Recognition of a helical site on an Fe-S metabolism associated domain

A surface that mixes charged and nonpolar side chains poses two problems at once: a partner must displace water from the nonpolar groups while leaving the charges solvated or paired. The target here, an Fe-S metabolism associated domain-containing protein, presents such a surface, with leucines and phenylalanines set among acidic residues on a largely helical site. The binder is a helical minibinder of 94 residues.

Target sequence: MTRAAEDIVADFQFLEGSDRLQLLLEFSEALPELDERYGNHPELLERVEECQSPVFIAVDGTAAKIVLHFSAPRESPTTRGFASILFTALSSHSADEILQLSDDFPTELGLDHIITPLRVRGMRGMLARIKRKTAELVAKDA

Starting binder sequence: SDKVKFMNLLLKEINKVLEEKKGLVTEEDIKDLEEALKELEKKVEELPDEKMEELVEEVKNKKSTEEILKIAAHYLPVRAVVRVHRVVSRIANR

In silico complex, binder last:
């Protein structure tokens, strides 16, 4: 697990109840806006169909340094918050580090206690798709 | 002021951790801690006086950074609070 991911897990586990939700919402506000180029090239984005909300991702960079890009609506702040957590934990890390992140990462944050099971499943789907896109990028560069 | 009192109560407990781990505290630890505390203090300055009074009353008899910071998370931006906790916890666990 990356140092950034470990820190985020520790932060969430320190907190309880509504404070975890508040941290998630603060992450939602912090999600970087998409680079201008994606406004001109929306075909570079992929819809995360596992999420009910219209979440889009792009994965680029190299096997040594993966760069993650997210679009998530402000109207879905918990989903947007999780995207922001993944950006913080994984962007600028190696493909191997990203692929090693547990599929149970949303549960490690205690999110299953503060949001609906359907949203937790969507979050797991978002992570799984990022891992697949990361693996595809590495295979292409091999 | 209640803002100064809160910061002093928190720093008192942080200093206990620093003294316990004196020989294990790095320059990077001190830098990270100073940065986290500076950000937290900015948020403390923004808290309304009546909320600040409530916060001080709740933490005045607490005897650990963890207890103080758990309460502080109800009043202050959570990311600023957990950043301080993370650095202190890293030092304490050496």
């Amino acid at each position: 697990m990356t140092r950034a991911a470990e820190d985020i897990v520790a932060d969430f586990q320190f907190l309880e109840g509504s404070d975890r939700l508040q941290l998630l919402l603060e992450f939602s506000e912090a999600l970087p806006e998409l680079d201008e180029r994606y406004g001109n090239h929306p075909e570079l984005l992929e819809r995360v169909e596992e999420c009910q909300s219209p979440v889009f991702i792009a994965v680029d960079g190299t096997a040594a340094k993966i760069v993650l890009h997210f679009s998530a609506p402000r109207e879905s702040p918990t989903t947007r918050g999780f995207a922001s957590i993944l950006f913080t934990a994984l962007s600028s890390h190696s493909a191997d580090e990203i692929l090693q992140l547990s599929d149970d990462f949303p549960t490690e944050l205690g999110l299953d206690h503060i949001i609906t099971p359907l949203r937790v499943r969507g979050m797991r789907g978002m992570l799984a798709r990022i891992k697949r896109k990361t693996a595809e990028l590495v295979a292409k560069d091999a | 002021s209640d803002k100064v009192k809160f910061m002093n109560l928190l720093l008192k407990e942080i200093n206990k951790v620093l003294e316990e781990k004196k020989g294990l505290v790095t320059e990077e630890d001190i830098k990270d801690l100073e940065e986290a505390l500076k950000e937290l203090e900015k948020k403390v300055e923004e808290l309304p006086d009546e909320k600040m009074e409530e916060l001080v009353e709740e933490v005045k008899n607490k005897k650990s950074t963890e207890e103080i910071l758990k309460i502080a998370a109800h009043y202050l931006p959570v990311r600023a609070v957990v950043r301080v906790h993370r650095v202190v916890s890293r030092i304490a666990n050496r």

All structures and binding outcomes described here are computational estimates, and none has been measured.

In the starting model, the binder meets the target through K70 and H74 on helix 4 and through V78, R79, V82, H85 and R86 on helix 5. Each trial mutates the running best, initially the starting design, and is compared with it.

Trial 1. K70F, V78H and R79T are made together. Binder K70 rests on target F14, V78 on target L15, Q22, L23 and E26, and R79 on target L23, E26 and F27. The predicted call: far worse. The model no longer places the binder reliably. Polar groups may be poorly accommodated against the target's leucines, but no single mutation can be blamed.

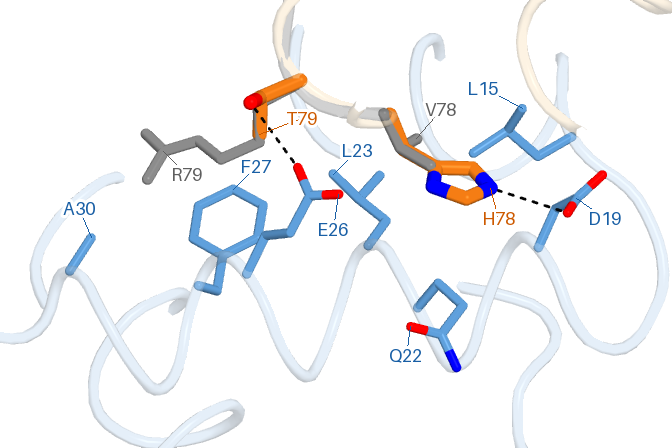
V78H and R79T near target L15, Q22, L23, E26 and F27, with old side chains in gray, new ones in orange and target residues in blue. Throughout, dashed lines are the polar contacts of just the one model drawn; only those that persist from model to model count as bonds in the text.

Trial 2. N15D puts an acid on binder helix 1, where the asparagine has no lasting contact with the target. It is evaluated for its effect on binding, and the computed call is unfavorable. The aspartate has no lasting contact either, so the contacts do not explain the loss.

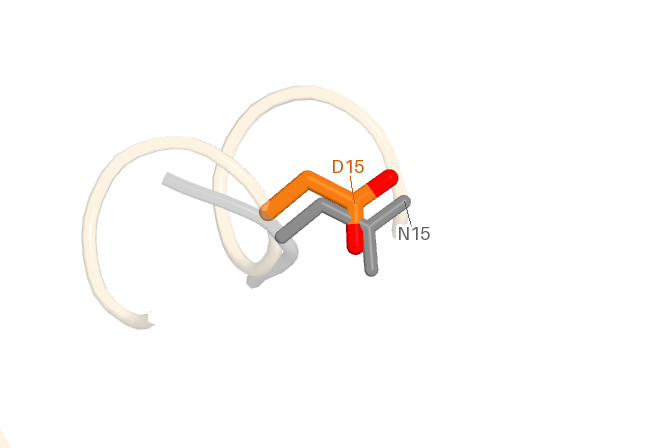
N15D, with no target residue close enough to be drawn.

Trial 3. R79V shortens the binder side chain that lies across target L23, E26 and F27, at a position that also has a backbone hydrogen bond with E26. The prediction lists its effect on binding as unfavorable. No dependable bound arrangement emerges. Valine, short and branched close to the backbone, probably cannot cover the surface that arginine reaches.

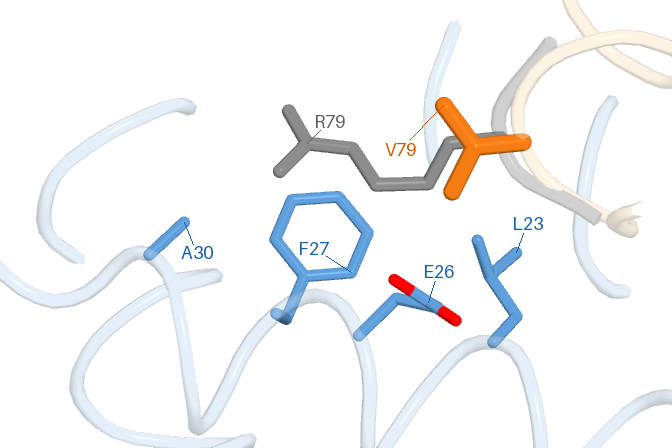
R79V beside target L23, E26, F27 and A30.

Trial 4. R86N replaces the helix 5 arginine that leans on target D7 and forms a salt bridge with target D11. The modelled result: far worse. The binder's placement becomes uncertain. The likely cause is that a short, neutral amide supplies neither the reach nor the charge for that ion pair.

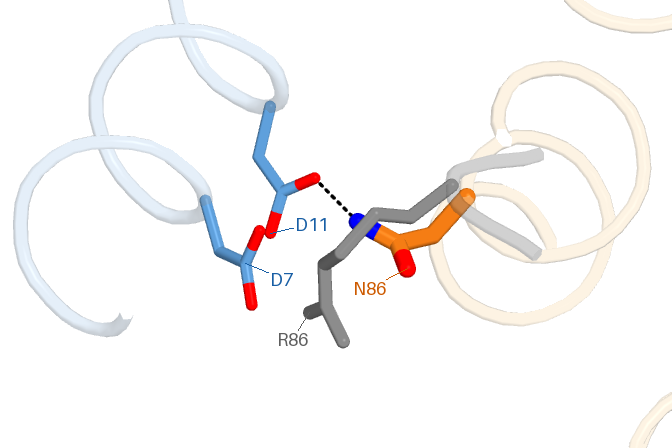
R86N beside target D7 and D11.

Trial 5. L11K exchanges a leucine on binder helix 1, which has no persistent target contact, for lysine. Its effect on binding is computed to be favorable, and L11K enters the running best. The lysine also makes no persistent contact, so the gain has no direct structural explanation. Added positive charge may suit an acidic target at long range, which would agree with the loss from N15D, but this is conjecture.

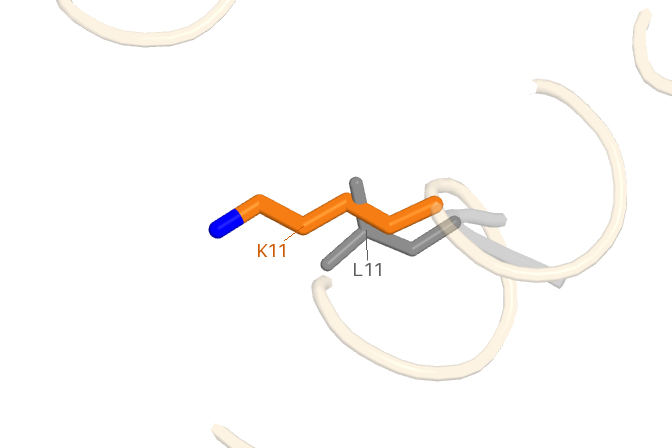
L11K, with no target residue near enough to appear.

Trial 6. R79P places proline early in binder helix 5, where arginine covers target L23, E26 and F27. The prediction lists the effect on binding as strongly unfavorable. The model settles on no clear complex. Proline has little reach and no amide hydrogen, so it may disrupt both the packing and the backbone hydrogen bond with target E26.

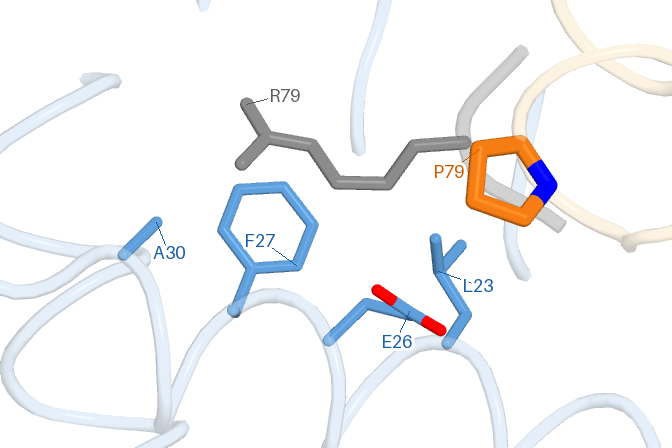
R79P beside target L23, E26, F27 and A30.

Trial 7. R86Y substitutes an aromatic ring for the binder arginine, which in the running best forms salt bridges with both target D7 and D11. The predicted call: far worse. The tyrosine lies against target A10 and F14, and the binder shifts. Binder D32 now pairs with target R3, binder R79 pairs with target D11, and binder R83 touches target D7. Meanwhile binder K70 leaves target F14, H74 loses its hydrogen bond to target D19, and V78 leaves target L15. Taken with R86N, this suggests that R86 holds the interface in register.

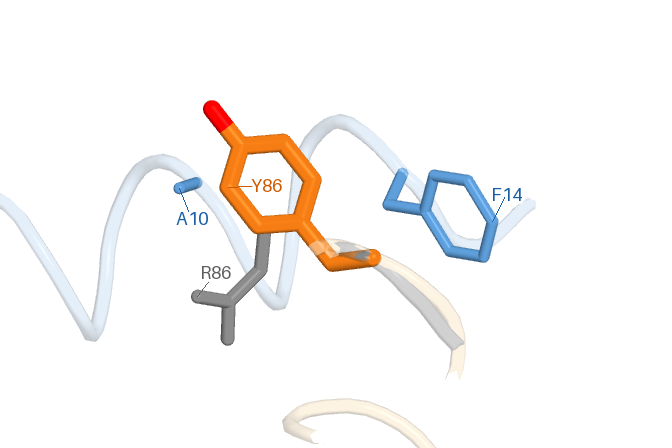
R86Y near target A10 and F14, with the old binder laid onto the new pose.

Trial 8. R90K alters a helix 5 arginine that sits near the like charge of target R3. It is evaluated for its effect on binding, and the computed call is neutral, so it is not retained. Lysine keeps a positive charge near R3, presumably leaving any repulsion much as it was.

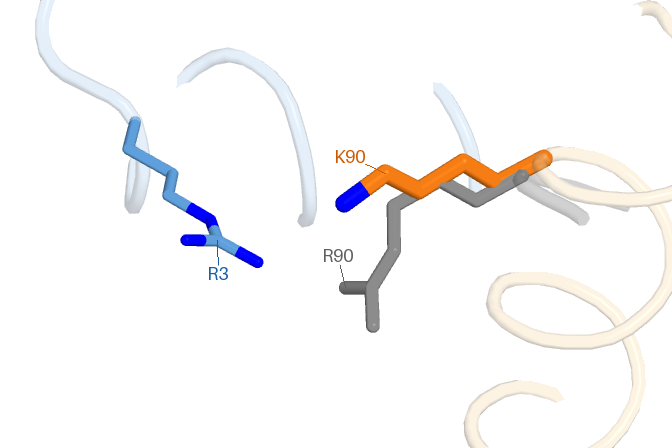
R90K beside target R3.

Trial 9. T65Y enlarges a residue on binder helix 4 that has no regular partner on the target. The prediction lists its effect on binding as null, and threonine stays. The tyrosine finds no regular partner either, so its extra surface apparently goes unused.

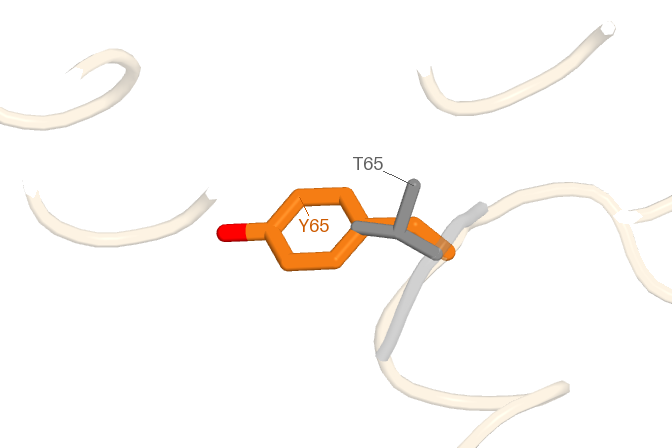
T65Y, with no target residue within drawing range.

Trial 10. A73V, R79K and V82L are combined. Binder A73 only grazes target L15 and D19, R79 spans target L23, E26 and F27, and V82 sits against target D11, F14 and L15. The modelled result: far worse. The complex is too uncertain for new contacts to be assigned. Larger side chains at 73 and 82 may crowd target L15, or lysine may substitute poorly for arginine; the trial cannot separate these possibilities.

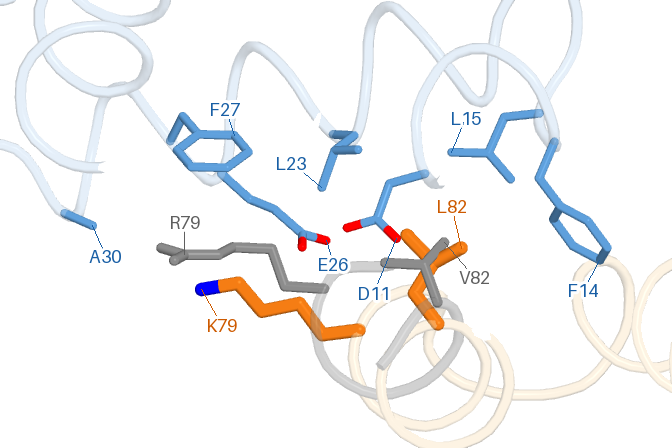
V82L and R79K near target D11, F14, L15, L23, E26 and F27.

Trial 11. E13Q removes a negative charge from binder helix 1, at a position without sustained target contact. The computed effect on binding is neutral, and the running best is unchanged. Glutamine likewise makes no sustained contact. Making the binder more positive is evidently not enough in itself, which limits the electrostatic reading of L11K.

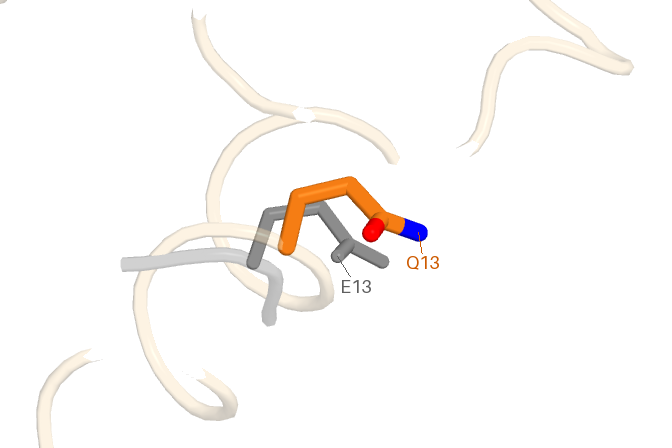
E13Q, with no target residue close enough to be shown.

Trial 12. S1G, M52I and R79M are made together. Binder S1, at the chain's start, and M52, on helix 3, have no stable target contacts, whereas R79 lies over target L23, E26 and F27. The prediction lists the effect on binding as favorable, and all three join L11K in the running best. Methionine keeps the same packing partners and the backbone hydrogen bond with E26, while G1 and I52 remain outside the interface. A long, uncharged chain plausibly suits the leucine and phenylalanine, although the gain cannot be assigned to R79M alone.

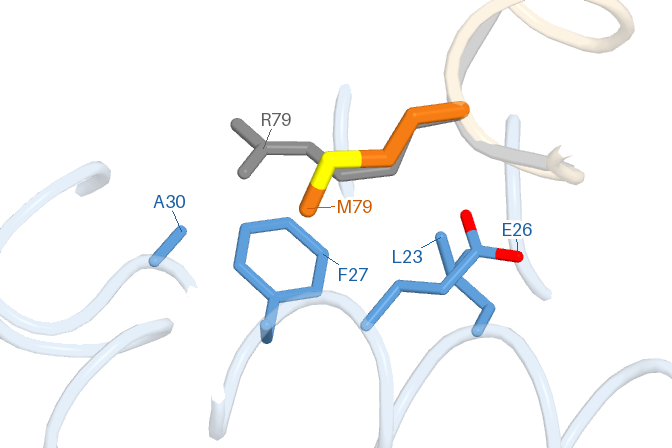
R79M beside target L23, E26, F27 and A30.

Trial 13. V78Y, V82I and H85Q change the contact face of binder helix 5. V78 meets target L15, Q22, L23 and E26, V82 meets target D11, F14 and L15, and H85 rests on F14. The predicted call: far worse. No reliable docking remains. The valines may occupy spaces too tight for larger residues, as trials 1 and 10 also suggest, but each of these trials includes other mutations.

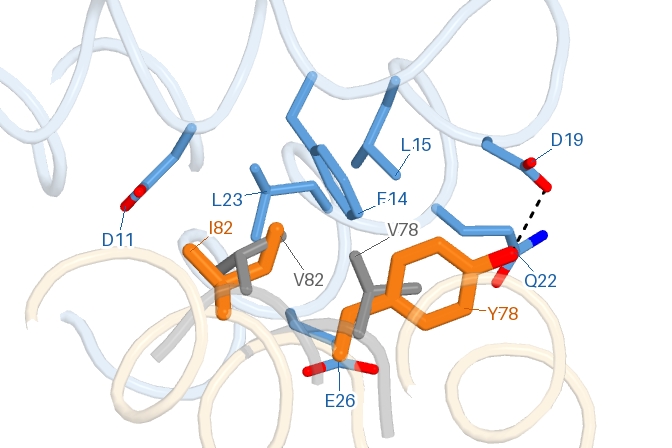
V78Y and V82I near target D11, F14, L15, Q22, L23 and E26.

Trial 14. H85M replaces the binder histidine that lies against target F14 with a flexible thioether. It is evaluated for its effect on binding, and the computed call is neutral, so histidine stays. Methionine also lies against F14, which implies that this contact does not depend on the imidazole ring.

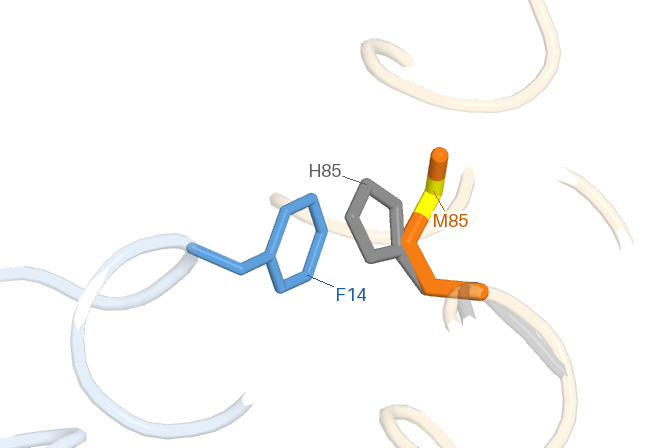
H85M beside target F14.

Trial 15. R90K is tried again, now in the binder carrying M79, where R90 still lies near target R3. The prediction lists its effect on binding as null, and it is not carried forward. As before, the two positive charges remain neighbors, which probably accounts for the indifference.

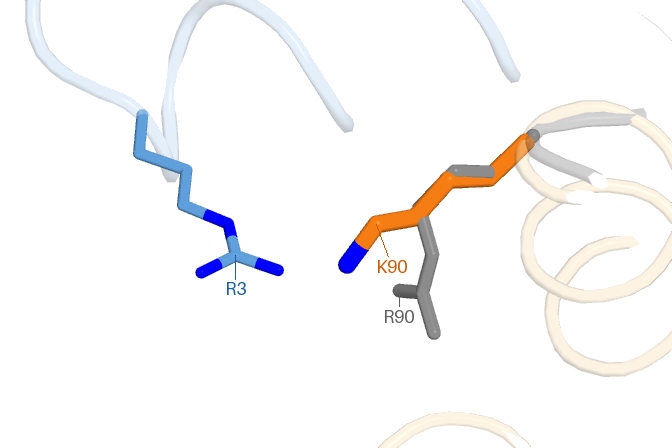
R90K with target R3 alongside.

Trial 16. K70A, P77K and M79R are combined. Binder K70 touches target F14 and now forms a salt bridge with target E16, the loop residue P77 brushes target E26, and M79 covers target L23, E26 and F27. The modelled result: no real difference, and the running best stands. A70 keeps the F14 contact without the salt bridge, K77 lies more fully against E26, and R79 takes over methionine's contacts. Gains and losses may cancel, or each may be small.

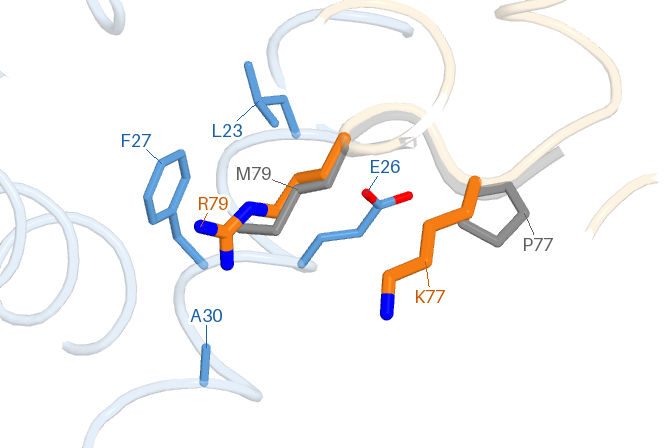
M79R and P77K near target L23, E26, F27 and A30.

Trial 17. H85F puts a larger, nonpolar ring in place of the binder histidine on target F14. Its effect on binding is computed to be unfavorable. Phenylalanine still touches F14, so the contacts alone do not account for the loss. Since methionine is tolerated here, the rigid bulk of the ring is a likelier cause than its nonpolar character.

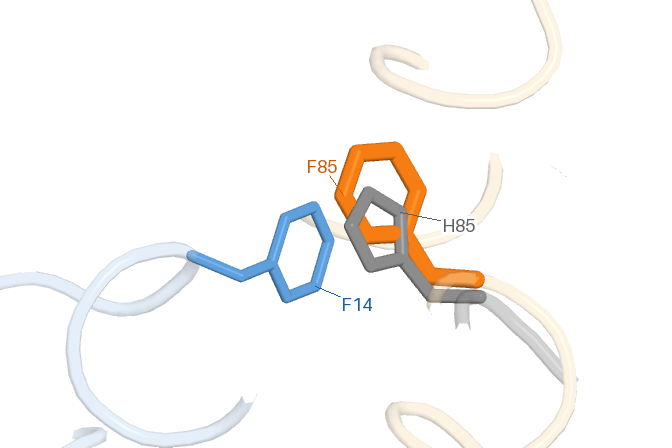
H85F beside target F14.

Trial 18. G1S, E13Q and M79K are made together. Binder G1 and E13 have no consistent target contact, while M79 lies across target L23, E26 and F27. The prediction lists the effect on binding as strongly unfavorable. S1 and Q13 stay outside the interface. K79 keeps L23, F27 and the backbone hydrogen bond, but no longer packs against E26. Because E13Q was neutral alone and G1S restores the starting residue, suspicion falls on lysine. Its compact charge may be harder to accommodate beside nonpolar groups than the flat, delocalized charge of arginine.

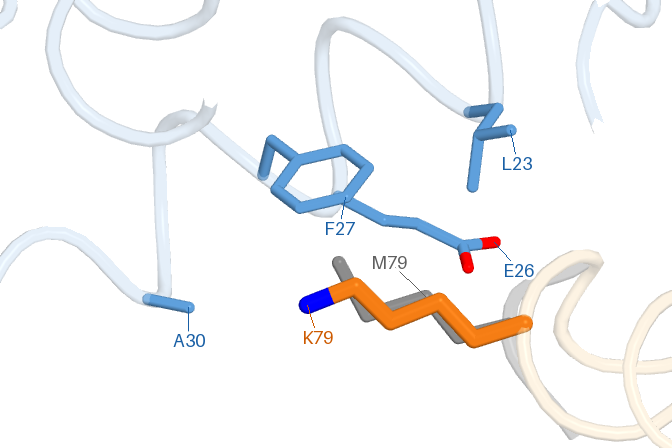
M79K beside target L23, E26, F27 and A30.

The best design overall is that of trial 12, which carries S1G, L11K, M52I and R79M. It is predicted to bind far better than the starting design, and its interface is modelled with confidence.

Final binder sequence: GDKVKFMNLLKKEINKVLEEKKGLVTEEDIKDLEEALKELEKKVEELPDEKIEELVEEVKNKKSTEEILKIAAHYLPVMAVVRVHRVVSRIANR

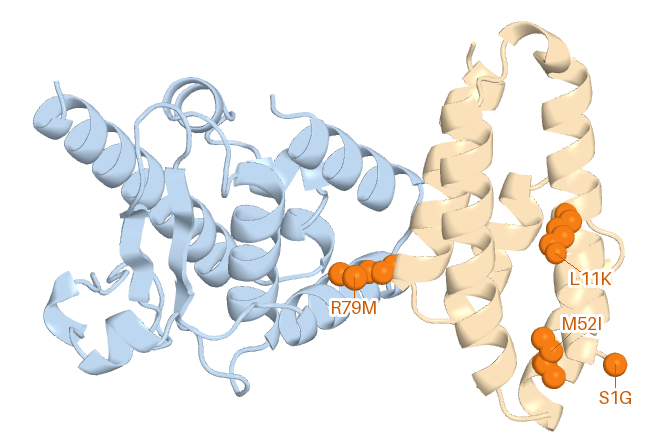
The whole final complex, with the target in pale blue, the binder in pale orange and the side chains that differ from the start as orange spheres.

The predictions favor a binder whose helix 5 matches both the charged and the nonpolar parts of this site. At binder position 86 they favor arginine, paired with target D7 and D11; asparagine and tyrosine are both very costly. At 79 they favor a long side chain, methionine or arginine, across target L23, E26 and F27, together with the backbone hydrogen bond to E26. Valine and proline are disfavored there, as are the combinations containing lysine or threonine. Valines at 78 and 82 flank target L15 and appear best kept small, although that evidence comes only from combined mutations.

Around target F14, the modelled interface uses binder E66, L69, K70 and H85, and position 85 accepts histidine or methionine but fares worse with phenylalanine. Binder H74 and K70 add polar links to target D19 and E16, respectively. Away from the interface, the predictions favor lysine over leucine at binder position 11 and disfavor aspartate at 15, for reasons the contacts do not reveal.